# Side-chain changes in a nanobody against a DUF374 protein

The starting design is a 122-residue nanobody modelled against a DUF374 domain-containing protein from Alphaproteobacteria. Its CDR1 rests on a target helix, while CDR2 and CDR3 reach across neighbouring loops and helix ends.

Target: MIKKILQHEYVQEFIGWMIAFYIKICFNTSLWYMKNDEEIKKILKKNRRIIVIFWHNRLLMAAYCWNYNKPFKMLISSHRDGRIISNAVAYLGIQTIKGSSNKNKISSAKEILNNLRMHNVIGITPDGPRGPKEKIKDGIISLLKKTNATIIPLSYSAKFKFRFNSWDKFIFVTPFNKFVAVWGNAIEYNKRKKIEENLNIIQNELNRVTKLSENLSK

Starting design: EVQLVESGGGLVQAGGSLRLFCAASGFIIFMYNMAWLRQAPGKRREWVAHIRGLGNGSYADSVKDRFTISRDNAKNTVSLQMNSLKPEDTAIYFCAASKEYYAYDPSYYDHWGQGTQVTVSS

Structure prediction before any mutation:
């Protein structure tokens, strides 16, 4: 029993390392193109609170889309799957914000706000961890209202990819590839619009950059 | 034994050019974020440029469009081409390597060279 628990943690660390190693191979053997990164650079100079959003199925290479002189942290579940992802991004040098214990709904919003106040940029998958695929959940609006943060969508795609048969159709990529990452336009919460209208604006922009990245990576 | 050895520093007139080289031994730079940092007298060590993957460099605003970082994975070297040099570019220049993606802060670098002096006279 104790041996099984220890092996489980070591297995998760090893899997995380293997994933990070694979990601490094993919990145270092591939051509990378960044589109519209002037937008993120402008926002970074304005000393704003920034939340980057990207679809859950783009997690694999998301860390390498960040190449800017500000700390970047990813919001990761405290579940077993979240520990694997956290270990992988840690080997890439990305810090994480871990959720509360699996039995508590203690708001991650306070942790996020504290990091935003320290000028850390926060990455969030607005359709995760349980989906549905590529649909922004209402919680992003509550977070924006509490933090007064600017949202910036990000997506990428690759020439050679395949999708797992999972709820998010997770994108797996190969070495020796062509990647295109696309930054979206910055979005502010508009208090004069309904929550649903704000969600649609965010949803549409993240979908737009996702489709553009797919078209440009062909 | 892991080593980074810088060369190519020296004295140069304002407006001139200089090329720095960094030779790595004891590890393969392919998997590393390779960077140049500099330290002027009485100032903190500051990031100048870094390179990840196939030829994509990132630069501090103060050197953008004047400096070019490049890597030669076959020779296990990194270079910094410095053009249109200004007196404020005078500093000790350090080559550094990090396994971590996020390496703008000097505290994240795993391996450092000894540094090479660059002096720009007016």
């Amino acid at each position: 029993m104790i041996k099984k628990i220890l092996q489980h943690e070591y297995v998760q660390e090893f899997i995380g390392w293997m994933i990070a190693f694979y990601i490094k191979i993919c990145f270092n053997t591939s051509l990378w193109y960044m589109k519209n990164d002037e937008e993120i650079k402008k926002i970074l100079k304005k000393n704003r609170r920034i939340i980057v959003i990207f679809w859950h199925n783009r997690l694999l290479m998301a860390a390498y889309c960040w190449n800017y002189n500000k700390p970047f942290k990813m919001l990761i579940s405290s579940h077993r799957d979240g520990r694997i992802i956290s270990n992988a991004v840690a080997y890439l040098g990305i810090q994480t914000i871990k959720g509360s214990s699996n039995k508590n709904k203690i708001s991650s919003a306070k942790e996020i706000l504290n990091n935003l106040r320290m000028h850390n940029v926060i990455g969030i998958t607005p359709d995760g961890p349980r989906g549905p695929k590529e649909k922004i959940k209402d919680g992003i609006i509550s977070l924006l209202k509490k933090t007064n943060a600017t949202i910036i969508p990000l997506s990428y795609s690759a020439k050679f990819k395949f999708r797992f048969n999972s709820w998010d159709k997770f994108i797996f990529v190969t070495p020796f590839n062509k990647f295109v990452a696309v930054w979206g336009n910055a979005i502010e919460y508009n208090k004069r619009k309904k929550i649903e209208e704000n969600l649609n604006i965010i949803q549409n922009e993240l979908n737009r950059v996702t489709k553009l990245s797919e078209n440009l990576s062909k | 034994e892991v080593q980074l050895v810088e060369s190519g520093g020296g004295l140069v007139q304002a407006g001139g050019s200089l090329r720095l080289f960094c030779a790595a031994s004891g590890f393969i730079i392919f998997m590393y974020n390779m960077a140049w940092l500099r330290q002027a007298p009485g100032k903190r060590r500051e990031w100048v440029a870094h390179i990840r993957g196939l030829g994509n460099g990132s630069y501090a605003d103060s050197v953008k469009d004047r400096f070019t970082i490049s890597r030669d994975n076959a020779k296990n070297t990194v270079s910094l081409q410095m053009n249109s040099l200004k007196p404020e570019d005078t500093a000790i220049y350090f080559c550094a390597a990090s396994k971590e993606y996020y390496a703008y802060d000097p505290s994240y670098y795993d391996h450092w060279g000894q540094g090479t002096q660059v002096t720009v006279s007016s």

Numbering is sequential along each chain rather than by an antibody scheme. All structures and outcomes come from computation, not measurement.

## Phenylalanine in place of Tyr104

Problem: Binder Tyr104, in CDR3, hydrogen-bonds to target Asn67 and lies against Tyr68 and Asn69. Would skipping phenylalanine here mean missing a better binder?

Solution: Yes, predicted binding improves, and this becomes the running best. Phe104 touches all three loop residues without hydrogen bonds, suggesting that the ring matters more than the hydroxyl.

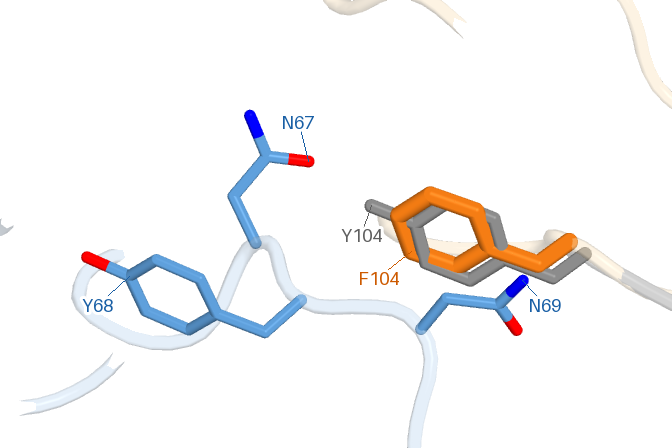
Phenylalanine (orange) in place of Tyr104 (gray), with target Asn67, Tyr68 and Asn69 (blue). In every panel, a dashed line is a polar contact in that particular model; the text counts only contacts that most of the models share.

## Asparagine in place of Ser58

Problem: Binder Ser58, in CDR2, hydrogen-bonds to target Asn67. Is asparagine a neutral change?

Solution: Yes, it is predicted to be neutral and is not kept. Asn58 bonds to that residue's backbone, apparently an even trade.

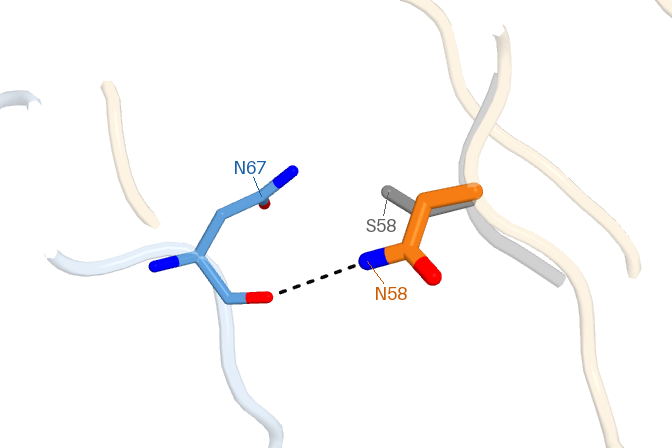
Asparagine in place of Ser58, with target Asn67.

## Leucine in place of Arg52

Problem: Binder Arg52, in CDR2, touches target Phe27 and Asn67 and hydrogen-bonds to the backbone of Tyr64 and Trp66. Does leucine make a better binder?

Solution: No, a far worse one in the prediction, with no reliable placement. Leucine's shorter, nonpolar side chain cannot supply those bonds, which probably explains the loss.

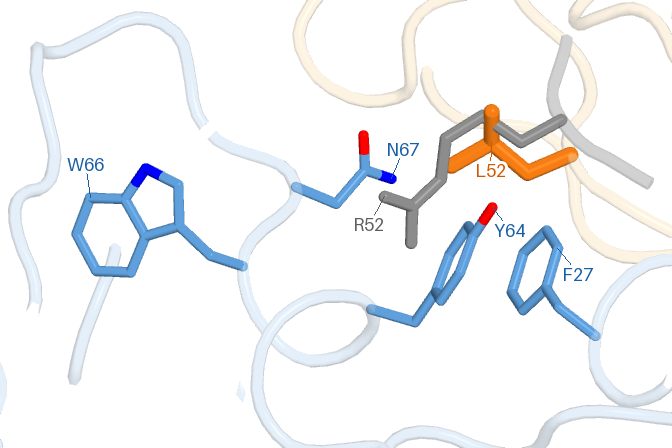
Leucine in place of Arg52, with target Phe27, Tyr64, Trp66 and Asn67.

## Serine in place of Met31

Problem: Binder Met31, in CDR1, nestles against Phe21, Lys24 and Ile25 on the target helix. Evaluate serine: better, worse or equivalent?

Solution: Predicted binding is far worse, and the docking becomes uncertain. Small, polar serine likely leaves this greasy patch uncovered.

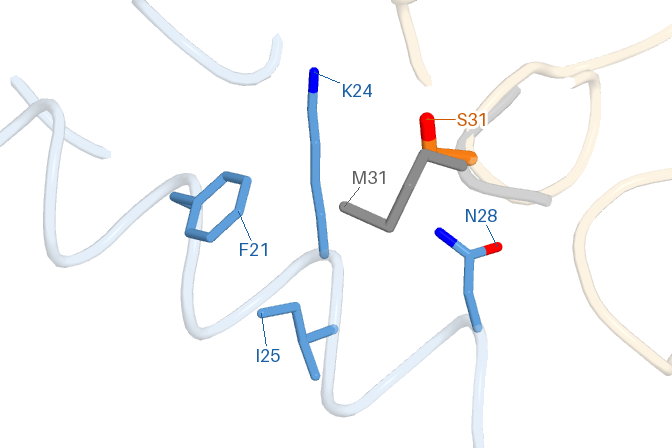
Serine in place of Met31, with target Phe21, Lys24 and Ile25.

## Glutamate in place of Met31

Problem: Binder Met31 meets positively charged target Lys24 as well as Phe21 and Ile25. Is glutamate a downgrade from the running best?

Solution: Yes, a large predicted downgrade, with no convincing complex. Any attraction to the lysine seems outweighed by burying a charge against hydrophobic residues.

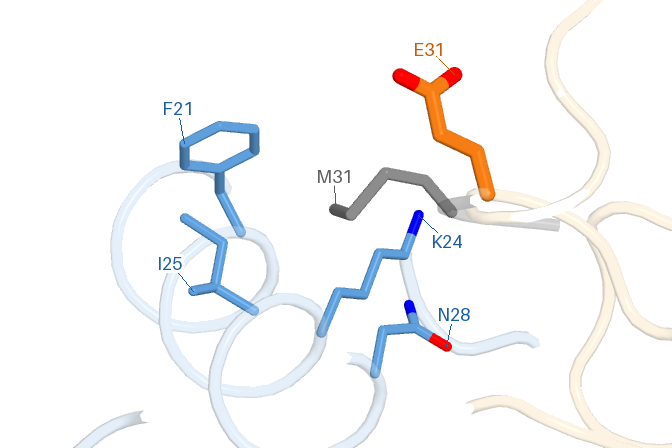
Glutamate in place of Met31, with target Phe21, Lys24 and Ile25.

## Leucine in place of Gly53

Problem: Binder Gly53, in CDR2, just grazes target Phe27 and Asn28. Could leucine boost binding?

Solution: No, modelled binding falls sharply, and the nanobody finds no clear position. There may be no room for leucine, or the loop may need glycine's flexibility.

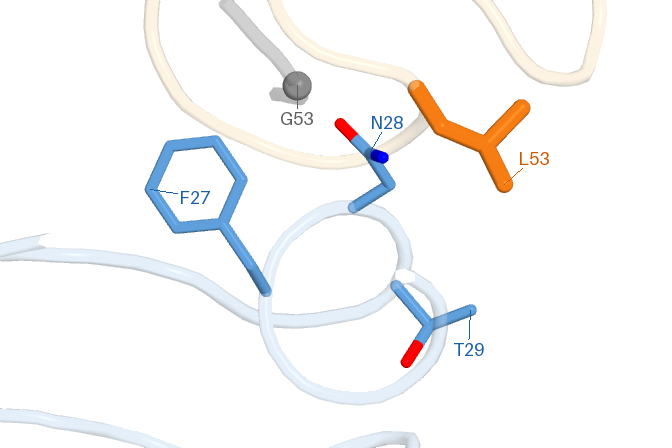
Leucine in place of Gly53, with target Phe27, Asn28 and Thr29.

## Aspartate in place of Tyr102

Problem: In the running best, CDR3's Tyr102 brushes target Trp66, Tyr68, Lys70 and Pro71. Would passing over aspartate mean missing a better binder?

Solution: No, predicted binding is about the same, so tyrosine stays. Asp102 has no lasting contact. Binder Asp61 gains a salt bridge to target Lys45 while binder Glu100 leaves target Gly93, shifts that may cancel.

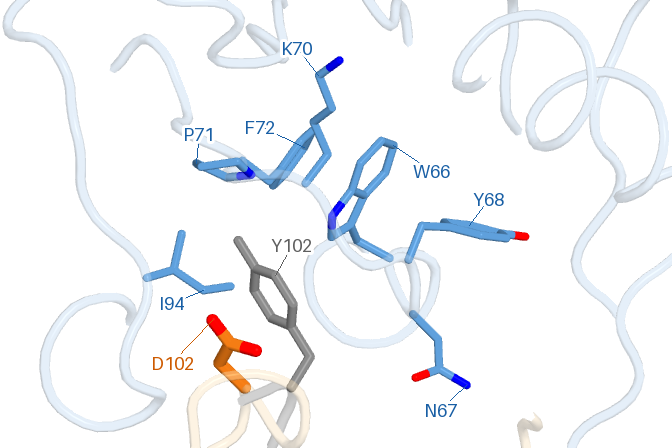
Aspartate in place of Tyr102, with target Trp66, Tyr68, Lys70 and Pro71.

## Leucine in place of Tyr102

Problem: Binder Tyr102 only skims the target loop from Trp66 to Pro71. Is leucine a neutral change?

Solution: Yes, neutral as modelled, and it is set aside. Leu102 rests on target Trp66 and Asn67, perhaps offsetting a lost contact between binder Glu100 and target Gly93.

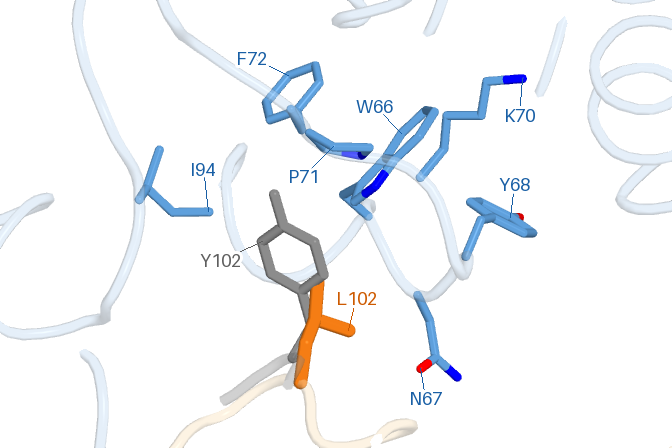
Leucine in place of Tyr102, with target Trp66, Asn67, Lys70 and Pro71.

## Arginine in place of Leu54

Problem: Binder Leu54, in CDR2, leans on target Thr29 and Ser30. Does arginine make a better binder?

Solution: No, the prediction is much the same, and leucine stays. Arg54 keeps both contacts, reaches target Leu31 and hydrogen-bonds to the Thr29 backbone. The new bond may merely replace one with water.

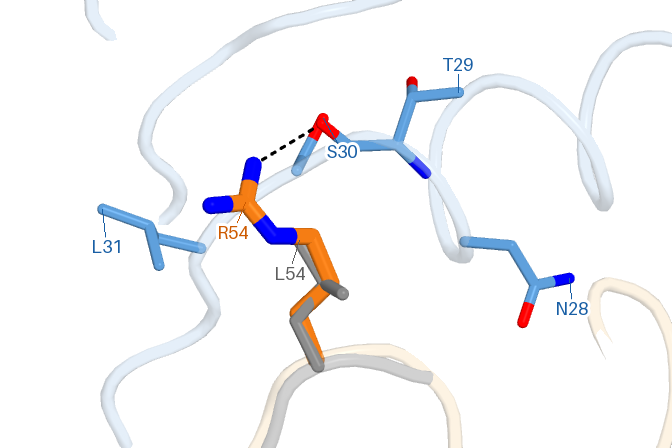
Arginine in place of Leu54, with target Thr29, Ser30 and Leu31.

## Arginine in place of Phe30

Problem: Binder Phe30, in CDR1, covers target Asn28 and Thr29 at the helix end. Is an arginine candidate better, worse or equivalent?

Solution: Far worse by computation, with no dependable binding arrangement. Although polar, this surface seems to suit a flat ring better than a flexible, charged chain.

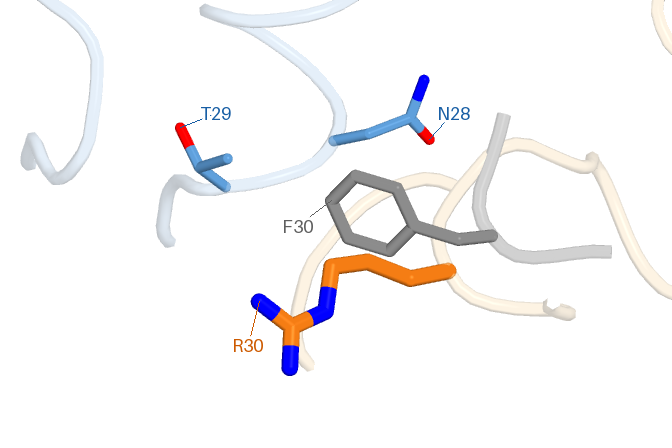
Arginine in place of Phe30, with target Asn28 and Thr29.

## Asparagine in place of Tyr102

Problem: Binder Tyr102 lightly meets target Trp66, Tyr68, Lys70 and Pro71. Should asparagine count as a downgrade?

Solution: No, it is a predicted lateral move and is not kept. Asn102 hydrogen-bonds to the backbone of target Tyr68. With aspartate and leucine also tolerated, this side chain seems to contribute little here.

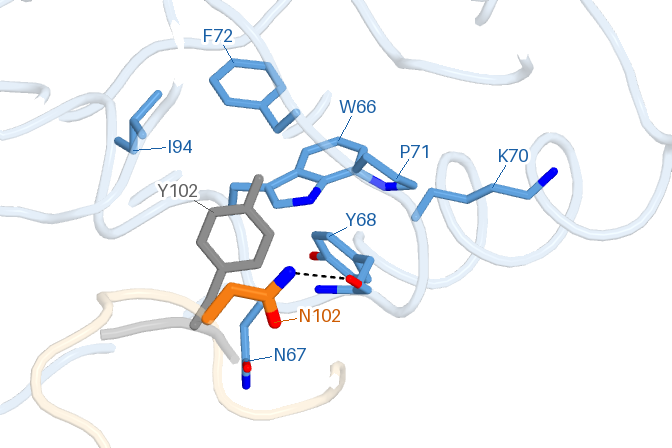
Asparagine in place of Tyr102, with target Trp66, Tyr68, Lys70 and Pro71.

## Histidine in place of Phe104

Problem: Binder Phe104 lies along target Asn67, Tyr68 and Asn69. Could histidine strengthen binding?

Solution: No, expected binding drops steeply, and no trustworthy complex emerges. A smaller, more polar ring probably covers this loop poorly.

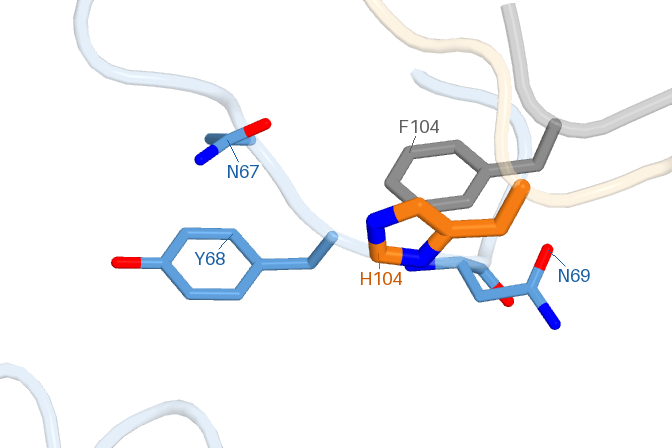
Histidine in place of Phe104, with target Asn67, Tyr68 and Asn69.

## Serine in place of Tyr101

Problem: Binder Tyr101, in CDR3, touches target Tyr64 and shares a backbone-to-backbone hydrogen bond with target Leu92. Would leaving out serine mean missing a better binder?

Solution: Yes, predicted binding is far better, and serine joins Phe104 in the running best. Ser101 keeps both interactions and adds another bond to the Leu92 backbone, while binder Arg52 now presses on target Tyr64. A small hydroxyl side chain may let CDR3 sit more snugly.

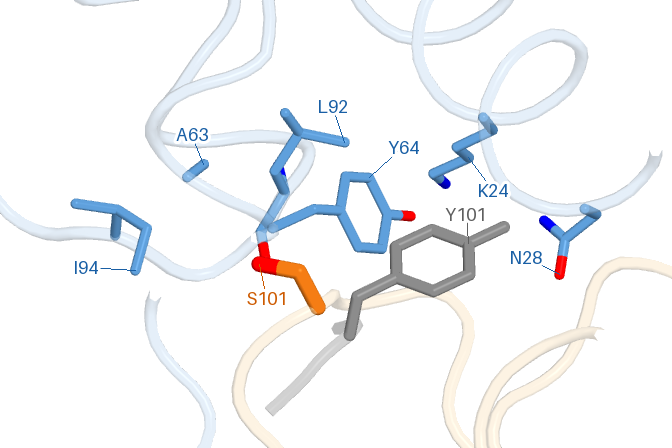
Serine in place of Tyr101, with target Ala63, Tyr64 and Leu92.

## Leucine in place of Phe104

Problem: Binder Phe104 spans target Asn67, Tyr68 and Asn69. Is leucine a neutral change?

Solution: No, it is predicted to be highly detrimental. Leu104 holds only Asn69 of the three, and new contacts from binder Ser101 and Tyr102 do not compensate. Hydrophobicity without a broad ring appears insufficient.

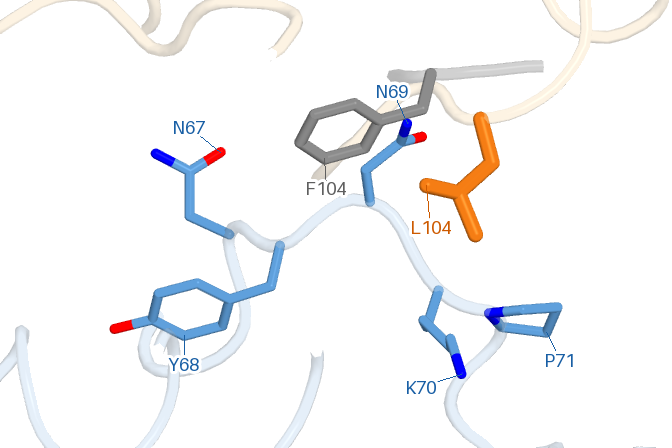
Leucine in place of Phe104, with target Asn67, Tyr68 and Asn69.

## Lysine in place of Glu100

Problem: Binder Glu100, in CDR3, sits against target Leu92 and Gly93. Does lysine make a better binder?

Solution: Yes, a far better one as modelled, and the change enters the running best. Lys100 keeps the same contacts. Binder Tyr102 leaves target Lys70 to touch Ile94 and bond to the Phe72 backbone, and binder Lys64 no longer lies near the like-charged target Lys41.

Those shifts also accompany Leu104, so contacts alone do not explain the gain. Possibly a positive charge suits the exposed carbonyls where the target helix ends at Leu92.

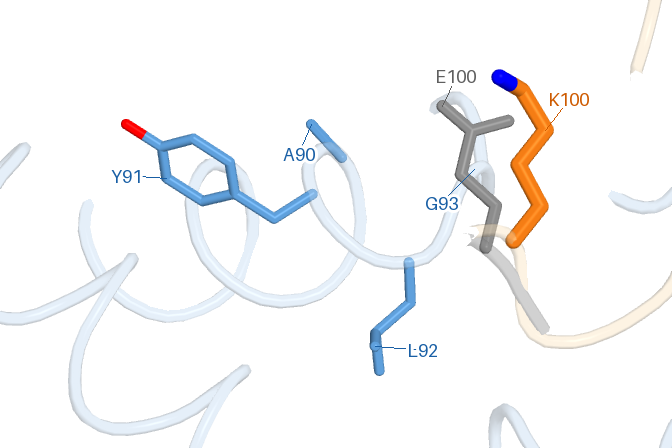
Lysine in place of Glu100, with target Tyr91, Leu92 and Gly93.

## Asparagine in place of Ser101

Problem: Binder Ser101 touches target Tyr64 and bonds twice to the Leu92 backbone. Evaluate asparagine: better, worse or equivalent?

Solution: Predicted binding is worse, so serine stays. Asn101 trades the side-chain bond to target Leu92 for bonds to the Ala63 and Trp66 backbone. Binder Tyr102 slips from target Phe72 and Ile94 back to Lys70, suggesting that the longer side chain shifts CDR3.

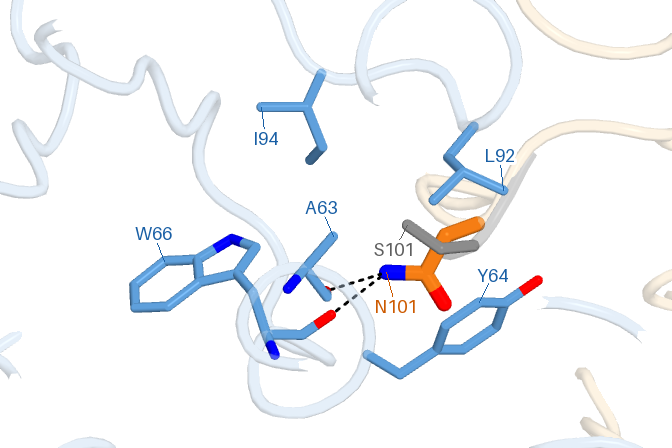
Asparagine in place of Ser101, with target Ala63, Tyr64, Trp66 and Leu92.

## Tryptophan in place of Ser101

Problem: Binder Ser101 contacts target Tyr64 and Leu92. Is tryptophan a downgrade from the running best?

Solution: Yes, a predicted downgrade, and it is not kept. Trp101 additionally reaches target Ala63, Trp66, Phe72 and Ile94 but lacks serine's extra hydrogen bond. Binder Arg52 stops pressing on target Tyr64, and binder Tyr102 again retreats to target Lys70. The bulk probably displaces its neighbours.

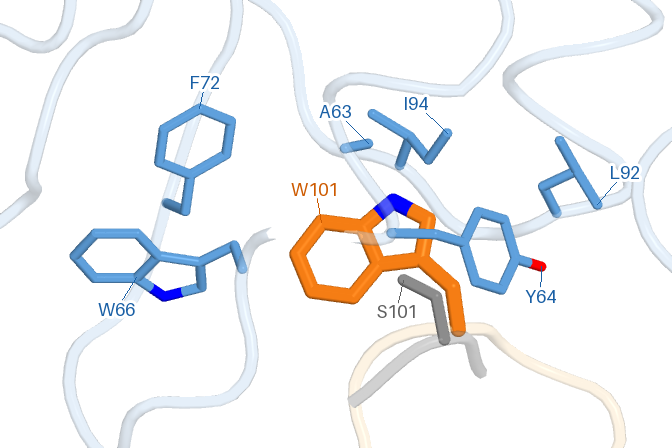
Tryptophan in place of Ser101, with target Tyr64, Trp66, Phe72, Leu92 and Ile94.

## What this target wants from a binder

The best candidate overall has phenylalanine in place of Tyr104, serine in place of Tyr101 and lysine in place of Glu100. It is predicted to bind far better than the start, with a confidently modelled interface.

Final design: EVQLVESGGGLVQAGGSLRLFCAASGFIIFMYNMAWLRQAPGKRREWVAHIRGLGNGSYADSVKDRFTISRDNAKNTVSLQMNSLKPEDTAIYFCAASKKSYAFDPSYYDHWGQGTQVTVSS

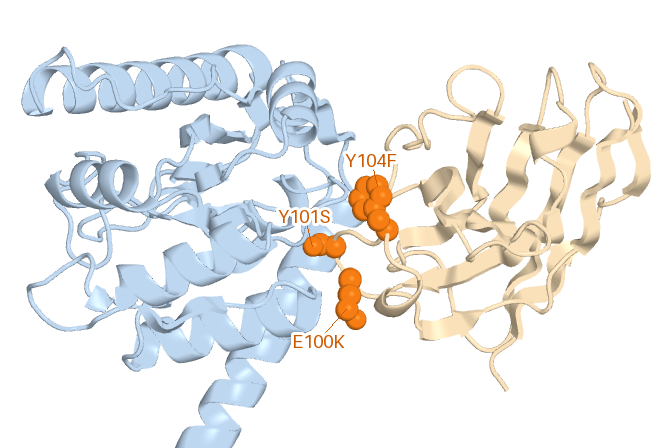
The final complex, with the target pale blue, the binder pale orange and the changed side chains as orange spheres.

In CDR3, the predictions favor lysine over glutamate at 100, a small hydrogen-bonding serine at 101 beside target Leu92, and a nonpolar aromatic ring at 104 along the target's Asn67 loop. They also favor keeping the binder's hydrophobic Phe30 and Met31 on the target helix, its Arg52 bonded to the target backbone, and its Gly53 unchanged.

Binder positions 54, 58 and 102 tolerate the changes tried, though those at 102 all precede its contacts with target Phe72 and Ile94. The predictions argue against arginine at binder position 30, polar residues at 31, leucine at 52, added bulk at 53 or 101, and histidine or leucine at 104. Touching more of the target does not by itself improve predicted binding.